The binder covers a patch of β-sheet on a bacterial putative Se/S carrier protein-like domain-containing protein, together with an adjoining helix and loops. Leucine and isoleucine side chains give this surface a hydrophobic middle, with polar and charged residues around it.

Target sequence: MNDYLILFDNMLGVVAMRKHLTAEGCPFTVTDIPSSLGKACGLGIRLNTDAGMLTGLRTRPQVSHIYLCEQDEFILIAEEAPSLTLR

Starting nanobody (VHH): QVQLQESGGGLVQPGGSLRLSCAASGFTLSDYINYWVRQAPEKGLEWVSTISSSGSRIYYKDSVKGRFTVSRDNAKNTLYLQMNSLKPEDAAQYYCATYDLDYSGYRYRGQGTQVTVSS

Co-folded model of the target and the binder:
Amino acid sequence: MNDYLILFDNMLGVVAMRKHLTAEGCPFTVTDIPSSLGKACGLGIRLNTDAGMLTGLRTRPQVSHIYLCEQDEFILIAEEAPSLTLR
Amino acid sequence: QVQLQESGGGLVQPGGSLRLSCAASGFTLSDYINYWVRQAPEKGLEWVSTISSSGSRIYYKDSVKGRFTVSRDNAKNTLYLQMNSLKPEDAAQYYCATYDLDYSGYRYRGQGTQVTVSS
Repeated sequence: MNDYLILFDNMLGVVAMRKHLTAEGCPFTVTDIPSSLGKACGLGIRLNTDAGMLTGLRTRPQVSHIYLCEQDEFILIAEEAPSLTLR
Repeated sequence: QVQLQESGGGLVQPGGSLRLSCAASGFTLSDYINYWVRQAPEKGLEWVSTISSSGSRIYYKDSVKGRFTVSRDNAKNTLYLQMNSLKPEDAAQYYCATYDLDYSGYRYRGQGTQVTVSS
């Protein structure tokens, strides 16, 4: 079980992830993106989960970044390219 | 005994290059994710780069993309950080670290190597 922060390309991703985690019975928190990451304003999802669950979350709609949260450090462990259909 | 030993730090001028090494003993780097973090006196710990256990996923902090390259030599059990076009803001103590996502809390971090960038 590890602490993670998930970021999204847009709010549709946040909404979809909330529905998914609720259906899975996984506790989570919607949070402002930490300013230390230097990202634009927006919302992310913070949760504590295992590696198996996290692997499935990486491919969910609009997921852009997954950070491992360690003592106020945010370690990028997954990054998805923006949709190629928009290039 | 489990050990990570960083080396290759030093003093360089802006625009210079350094290659950091991180030799692991007592465990296999490719069983874990590996990452570089750095710490400057004015800032807390800052993530720099990650390489997945398979090596198939590599990520960089935006400010170092195109200048830094992480790599791993599994035969030598050694992680590298090639740093090009160094800037004063890159000056920090650089640490290599590992994390086992499957066995939460199983982490190793080395003692660090100092990178100083000054004219």

All structures and effects here come from computation, not from experiment. Residues are numbered sequentially along each chain, without an antibody numbering scheme. Each step makes one or more changes to the running best binder, initially the starting design.

We begin in CDR1, where isoleucine 33 to valine yields a far looser predicted binder. Binder Ile33 only grazes target Ile77, yet with valine the nanobody cannot be placed reliably. The shorter side chain may leave a gap, although so light a contact hardly explains so large a loss.

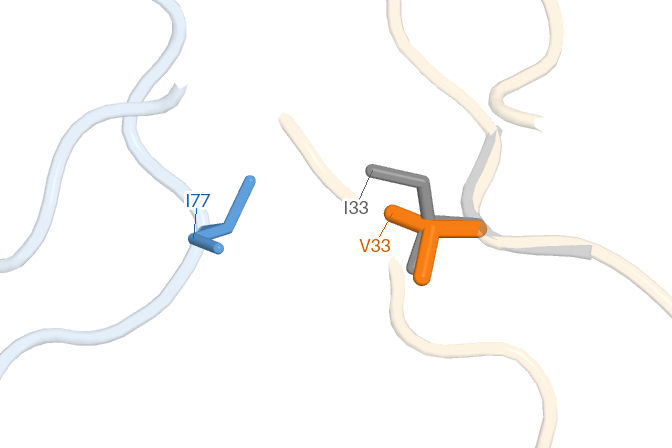
Isoleucine 33 to valine near target Ile77, overlaid on the earlier pose, with the old side chain gray, the new one orange and the target blue. Each close-up shows one of several predicted models, with close polar atoms joined by dashes; the text follows the consensus of the predictions, so the two can differ.

One would expect the tyrosine 99 to alanine variant to bind far more weakly than the running best. In CDR3, Tyr99 hydrogen-bonds to target Asn2 and rests against it and Leu68. Alanine gives no dependable binding geometry, presumably because a methyl group cannot fill the space of the ring.

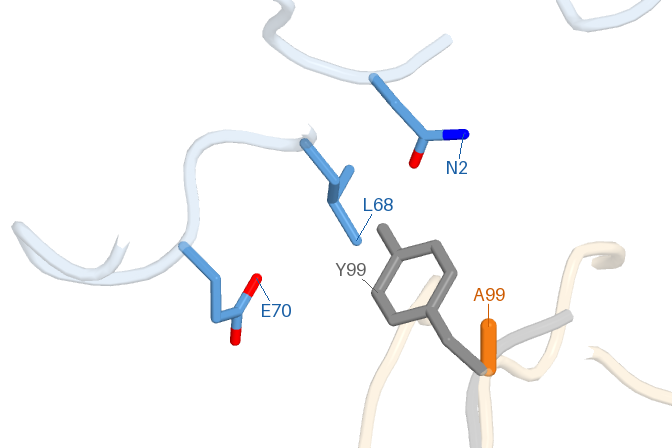
Tyrosine 99 to alanine on the earlier pose, with target Asn2, Leu68 and Glu70.

Incorporating leucine 101 to tyrosine is predicted to boost affinity. In CDR3, Leu101 lies against target Tyr4 and Ile77, and its backbone bonds to Asn2. Tyrosine keeps Ile77 and reaches Leu54 and Arg58 on the target helix, suggesting that a larger ring usefully bridges sheet and helix. Elsewhere, binder Lys61 gains a salt bridge to target Glu73, and binder Gly105 bonds to target Asn2 while Tyr99 lets go. We carry Tyr101 forward.

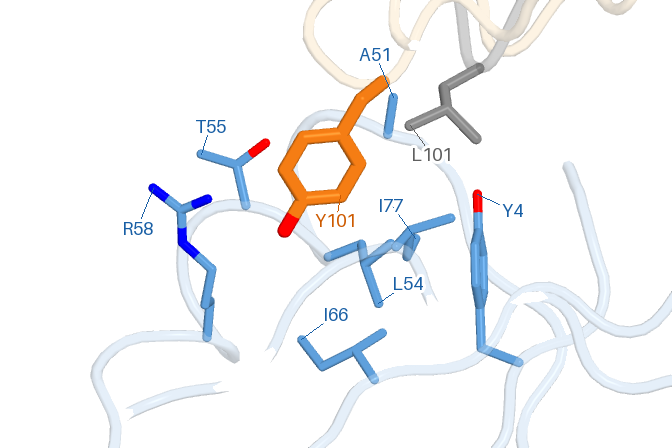
Leucine 101 to tyrosine among target Tyr4, Leu54, Arg58 and Ile77.

With threonine 50 to serine and tyrosine 103 to histidine in place, the modelled binder falls far behind the running best and has no reliable pose. In CDR2, Thr50 hydrogen-bonds to the backbone of target Leu76, while CDR3's Tyr103 only brushes target Ala51. Serine keeps the hydroxyl but lacks the methyl that may orient it, though either change could be responsible.

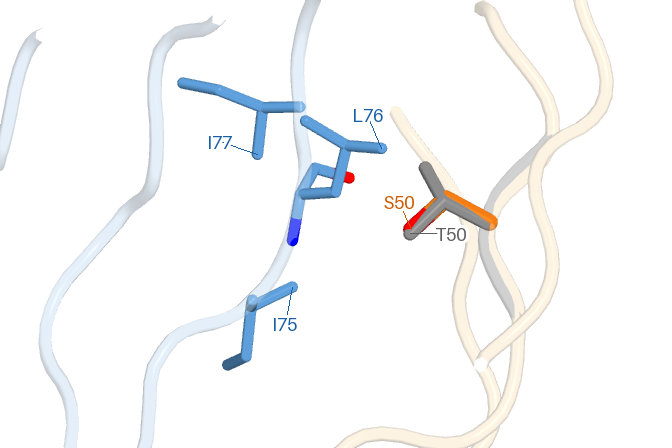
Threonine 50 to serine on the earlier pose, beside target Ile75, Leu76 and Ile77.

If we introduce isoleucine 33 to leucine, we see tighter predicted binding. Both isomers sit against target Ile77, so the contacts do not explain the gain. Leucine branches farther from the backbone and may simply fit more comfortably. Leu33 joins the running best.

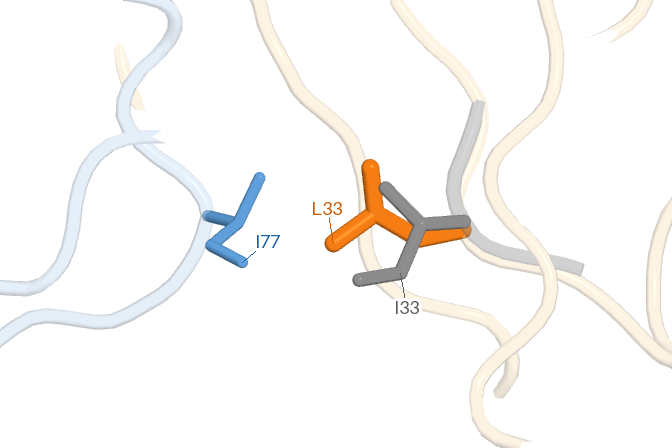
Isoleucine 33 to leucine beside target Ile77.

Serine 56 to tyrosine, arginine 57 to aspartate, tyrosine 99 to histidine and tyrosine 101 to isoleucine, applied together, yield a far looser predicted binder with no trustworthy placement. Beforehand, binder Ser56 has no lasting contact, Arg57 leans on target Leu86, and Tyr101 skims the helix. Binder Tyr99 now bonds to target Tyr4 and nestles among Tyr4, Leu68 and Ile77. A smaller, more polar histidine may suit that pocket poorly, but its effect is not isolated.

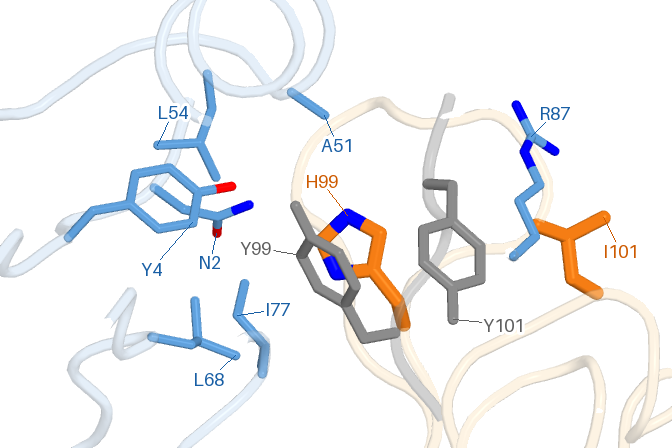
Tyrosine 99 to histidine and tyrosine 101 to isoleucine on the earlier pose, near target Tyr4, Leu68 and Ile77.

The next step combines tyrosine 59 to tryptophan, tyrosine 99 to methionine, tyrosine 101 to tryptophan and glycine 105 to methionine. One would expect much weaker binding, and no convincing complex emerges. In CDR2, Tyr59 covers target Leu76, Ala78 and Glu79 and bonds to the Glu79 backbone. Tryptophan lacks its hydroxyl, and the added bulk at binder positions 101 and 105 may crowd CDR3.

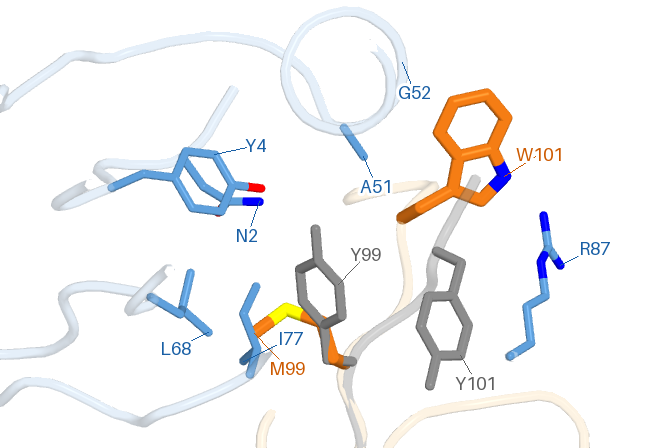
Tyrosine 101 to tryptophan and tyrosine 99 to methionine on the earlier pose, near target Tyr4, Ala51 and Ile77.

Incorporating serine 53 to aspartate, tyrosine 101 to aspartate, serine 104 to glutamine and arginine 107 to tyrosine sharply reduces predicted affinity and leaves the pose uncertain. Binder Ser53 bonds to the backbone of target Arg87, Ser104 has no stable partner, and Arg107 forms a salt bridge with target Glu70. Removing that charge pair and bringing a carboxylate near the hydrophobic patch are both plausible costs.

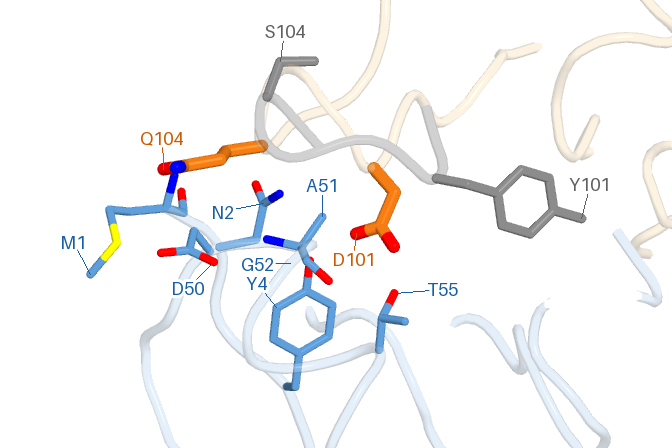
Tyrosine 101 to aspartate and serine 104 to glutamine on the earlier pose, near target Asn2, Ala51 and Thr55.

With glycine 105 to threonine in place, the binder is predicted to underperform the running best by a wide margin. The backbone bond from this CDR3 position to target Asn2 disappears and the nanobody shifts, separating framework Val37 and Leu45 from target Ile75 and Glu70. Glycine probably permits a loop shape that β-branched threonine resists.

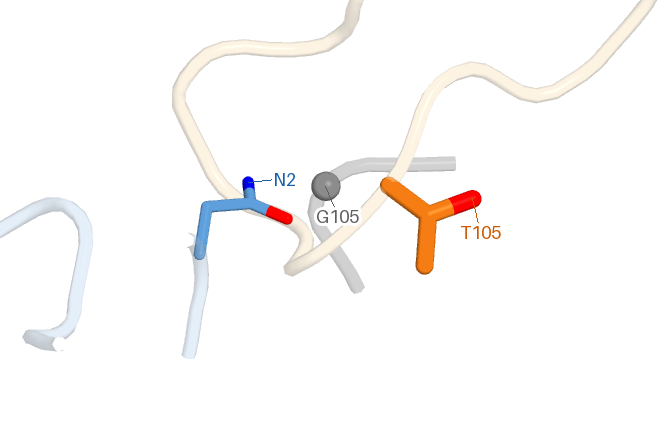
Glycine 105 to threonine near target Asn2, with the old binder overlaid on the new pose.

If we introduce serine 52 to glutamate and tyrosine 103 to isoleucine, computed binding tightens. In CDR2, Ser52 merely brushes target Arg87, whereas glutamate forms a salt bridge with target Arg58. Binder position 103 stays in light contact with the target loop at Ala51 and Gly52. The new charge pair may help, although another, from binder Asp102 to target Arg87, is lost and neither change is tested alone. Both are kept.

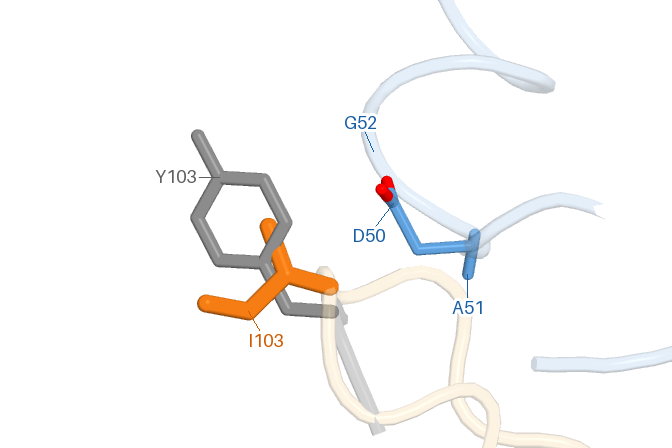
Tyrosine 103 to isoleucine beside target Asp50, Ala51 and Gly52.

Leucine 33 to alanine, threonine 50 to asparagine, arginine 57 to lysine and aspartate 100 to glutamate yield a much looser modelled binder whose position is unresolved. Binder Asp100 hardly meets the target, but the other three engage one strand: Leu33 against target Ile77, and Thr50 and Arg57 bonded to the backbone at Leu76 and Glu79. The changes probably disturb this grip, since hydrogen bonds depend closely on distance and angle.

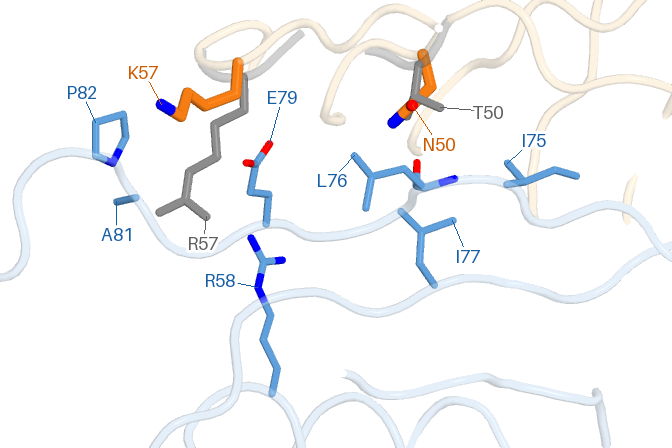
Threonine 50 to asparagine and arginine 57 to lysine on the earlier pose, near target Arg58, Leu76 and Glu79.

One would expect the variant with glutamate 52 to serine and tyrosine 99 to alanine to bind far more weakly. It gives up both the salt bridge to target Arg58 and the ring among target Tyr4, Leu68 and Ile77, and cannot be positioned with confidence. Alanine's earlier result on its own makes it the likelier cause.

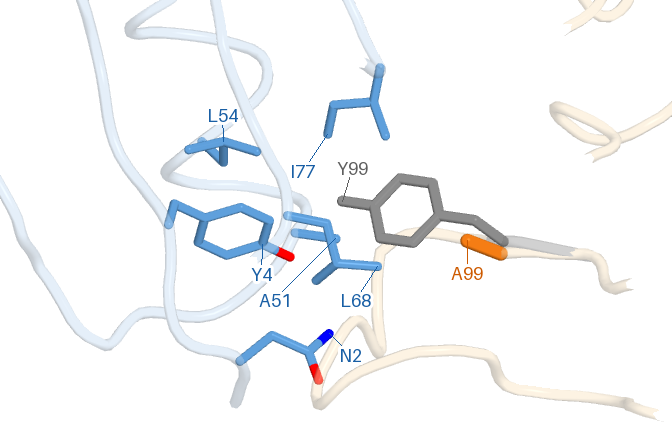
Tyrosine 99 to alanine on the earlier pose, among target Tyr4, Leu68 and Ile77.

Incorporating glutamate 52 to serine, tyrosine 99 to alanine, isoleucine 103 to tyrosine and tyrosine 106 to proline greatly reduces expected affinity, again without a credible pose. The same salt bridge and ring are missing. Binder positions 103 and 106 have little or no prior contact with the target, and changing them does not compensate.

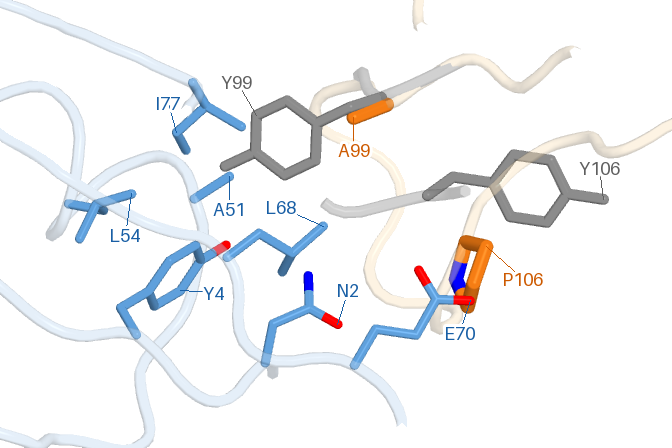
Tyrosine 99 to alanine and tyrosine 106 to proline on the earlier pose, with target Tyr4, Leu68 and Glu70.

With glutamate 52 to serine, tyrosine 99 to leucine, isoleucine 103 to tyrosine and tyrosine 106 to glutamate in place, the binder is predicted to outperform the running best. The salt bridge to target Arg58 and the bond to target Tyr4 go, but binder Leu99 still presses on target Ile77. Binder Tyr103 makes a backbone-to-backbone hydrogen bond with target Gly52, while position 106 remains without a steady partner.

Nearby, binder Tyr35 gains target Leu68, and Tyr101 settles onto target Leu54 and Thr55. This variant differs from the preceding one only at 99 and 106, so leucine may supply bulk that alanine lacks, although glutamate in place of proline may also matter. All four changes go forward.

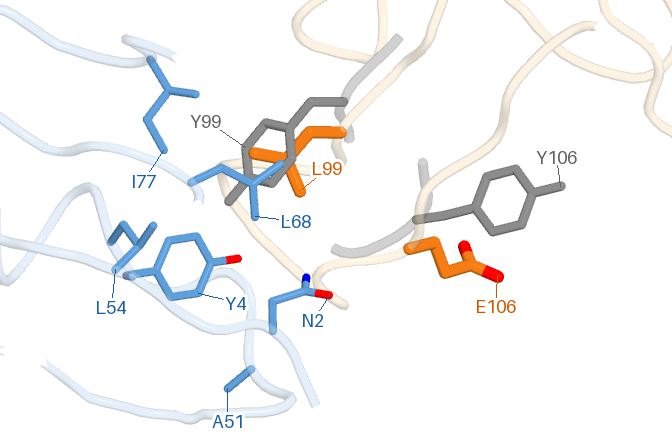
Tyrosine 99 to leucine and tyrosine 106 to glutamate, with target Tyr4, Leu68 and Ile77.

If we introduce arginine 57 to asparagine, leucine 99 to tyrosine, tyrosine 101 to leucine and tyrosine 103 to glutamate, we see far looser predicted binding. Asparagine removes a positive charge near target Arg58, and binder Tyr99 meets target Asn2 and Leu68. However, the pose shifts: position 101 leaves the helix for target Leu86, position 103 loses target Gly52, and binder Tyr35 loses target Leu68 and Glu70. These losses apparently outweigh any relief of repulsion.

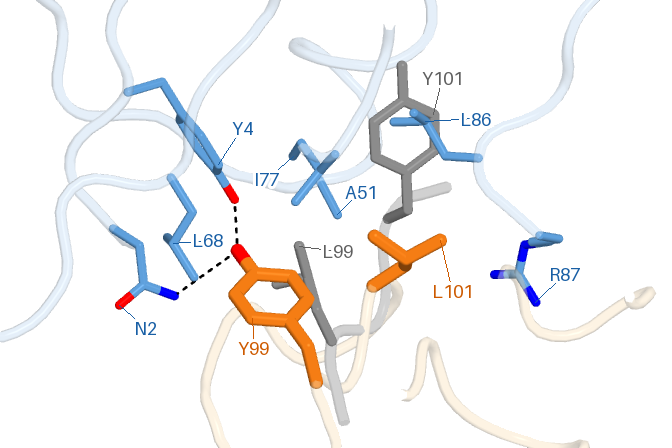
Tyrosine 101 to leucine and leucine 99 to tyrosine, with target Asn2, Leu68, Ile77 and Leu86.

Arginine 57 to asparagine, leucine 99 to phenylalanine, tyrosine 101 to phenylalanine and tyrosine 103 to glutamate yield a looser predicted binder. Binder Asn57 bonds to target Thr85, Phe99 sits among target Tyr4, Leu68 and Ile77, and Phe101 spans sheet and helix. Yet the bond to target Gly52 goes, as do those contacts joining binder Asp102 to target Thr55 and Tyr35 to Leu68. The loss is milder than in the preceding step, which shares the changes at 57 and 103, suggesting that the two phenylalanines fit better than that tyrosine and leucine pair.

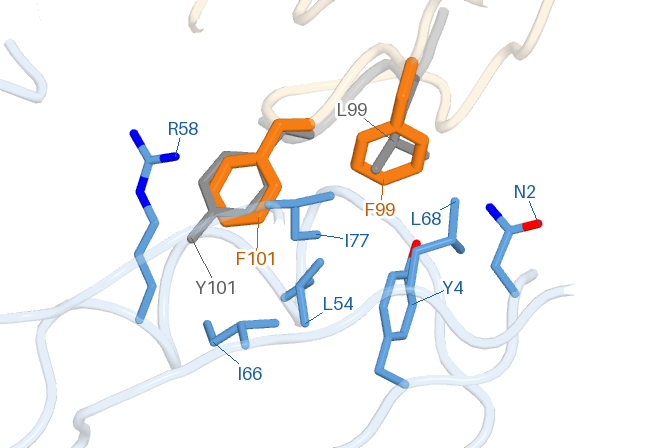
Tyrosine 101 to phenylalanine and leucine 99 to phenylalanine, with target Tyr4, Leu54, Arg58 and Ile77.

The overall best design differs from the start by Leu33, Leu99, Tyr101 and Glu106. It is predicted to bind far better than the start, with a confidently modelled interface.

Its sequence: QVQLQESGGGLVQPGGSLRLSCAASGFTLSDYLNYWVRQAPEKGLEWVSTISSSGSRIYYKDSVKGRFTVSRDNAKNTLYLQMNSLKPEDAAQYYCATLDYDYSGERYRGQGTQVTVSS

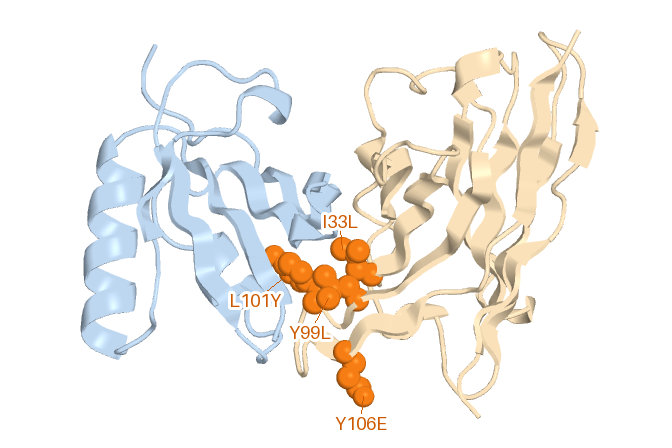
The whole complex, with the target pale blue, the binder pale orange and side chains that differ from the start as orange spheres.

The predictions favor a binder that surrounds target Ile77 with substantial hydrophobic side chains: leucine at 33, leucine or another bulky residue at 99, and tyrosine at 101 reaching toward the helix. Binder Tyr35, Val37 and Trp47 extend this cover over target Ile75. Around that core, they favor hydrogen bonds to the target backbone from Thr50, Tyr59 and the main chain of Tyr103, glycine at 105 beside target Asn2, and arginines at 107 and 109 facing target Glu70.

They disfavor shrinking position 33 to valine or 99 to alanine, and putting threonine at 105. Combinations that disturb binder Thr50, Tyr59 or Arg107 also fare poorly, though their individual costs remain unresolved. A salt bridge to target Arg58 appears optional when the hydrophobic middle is well covered.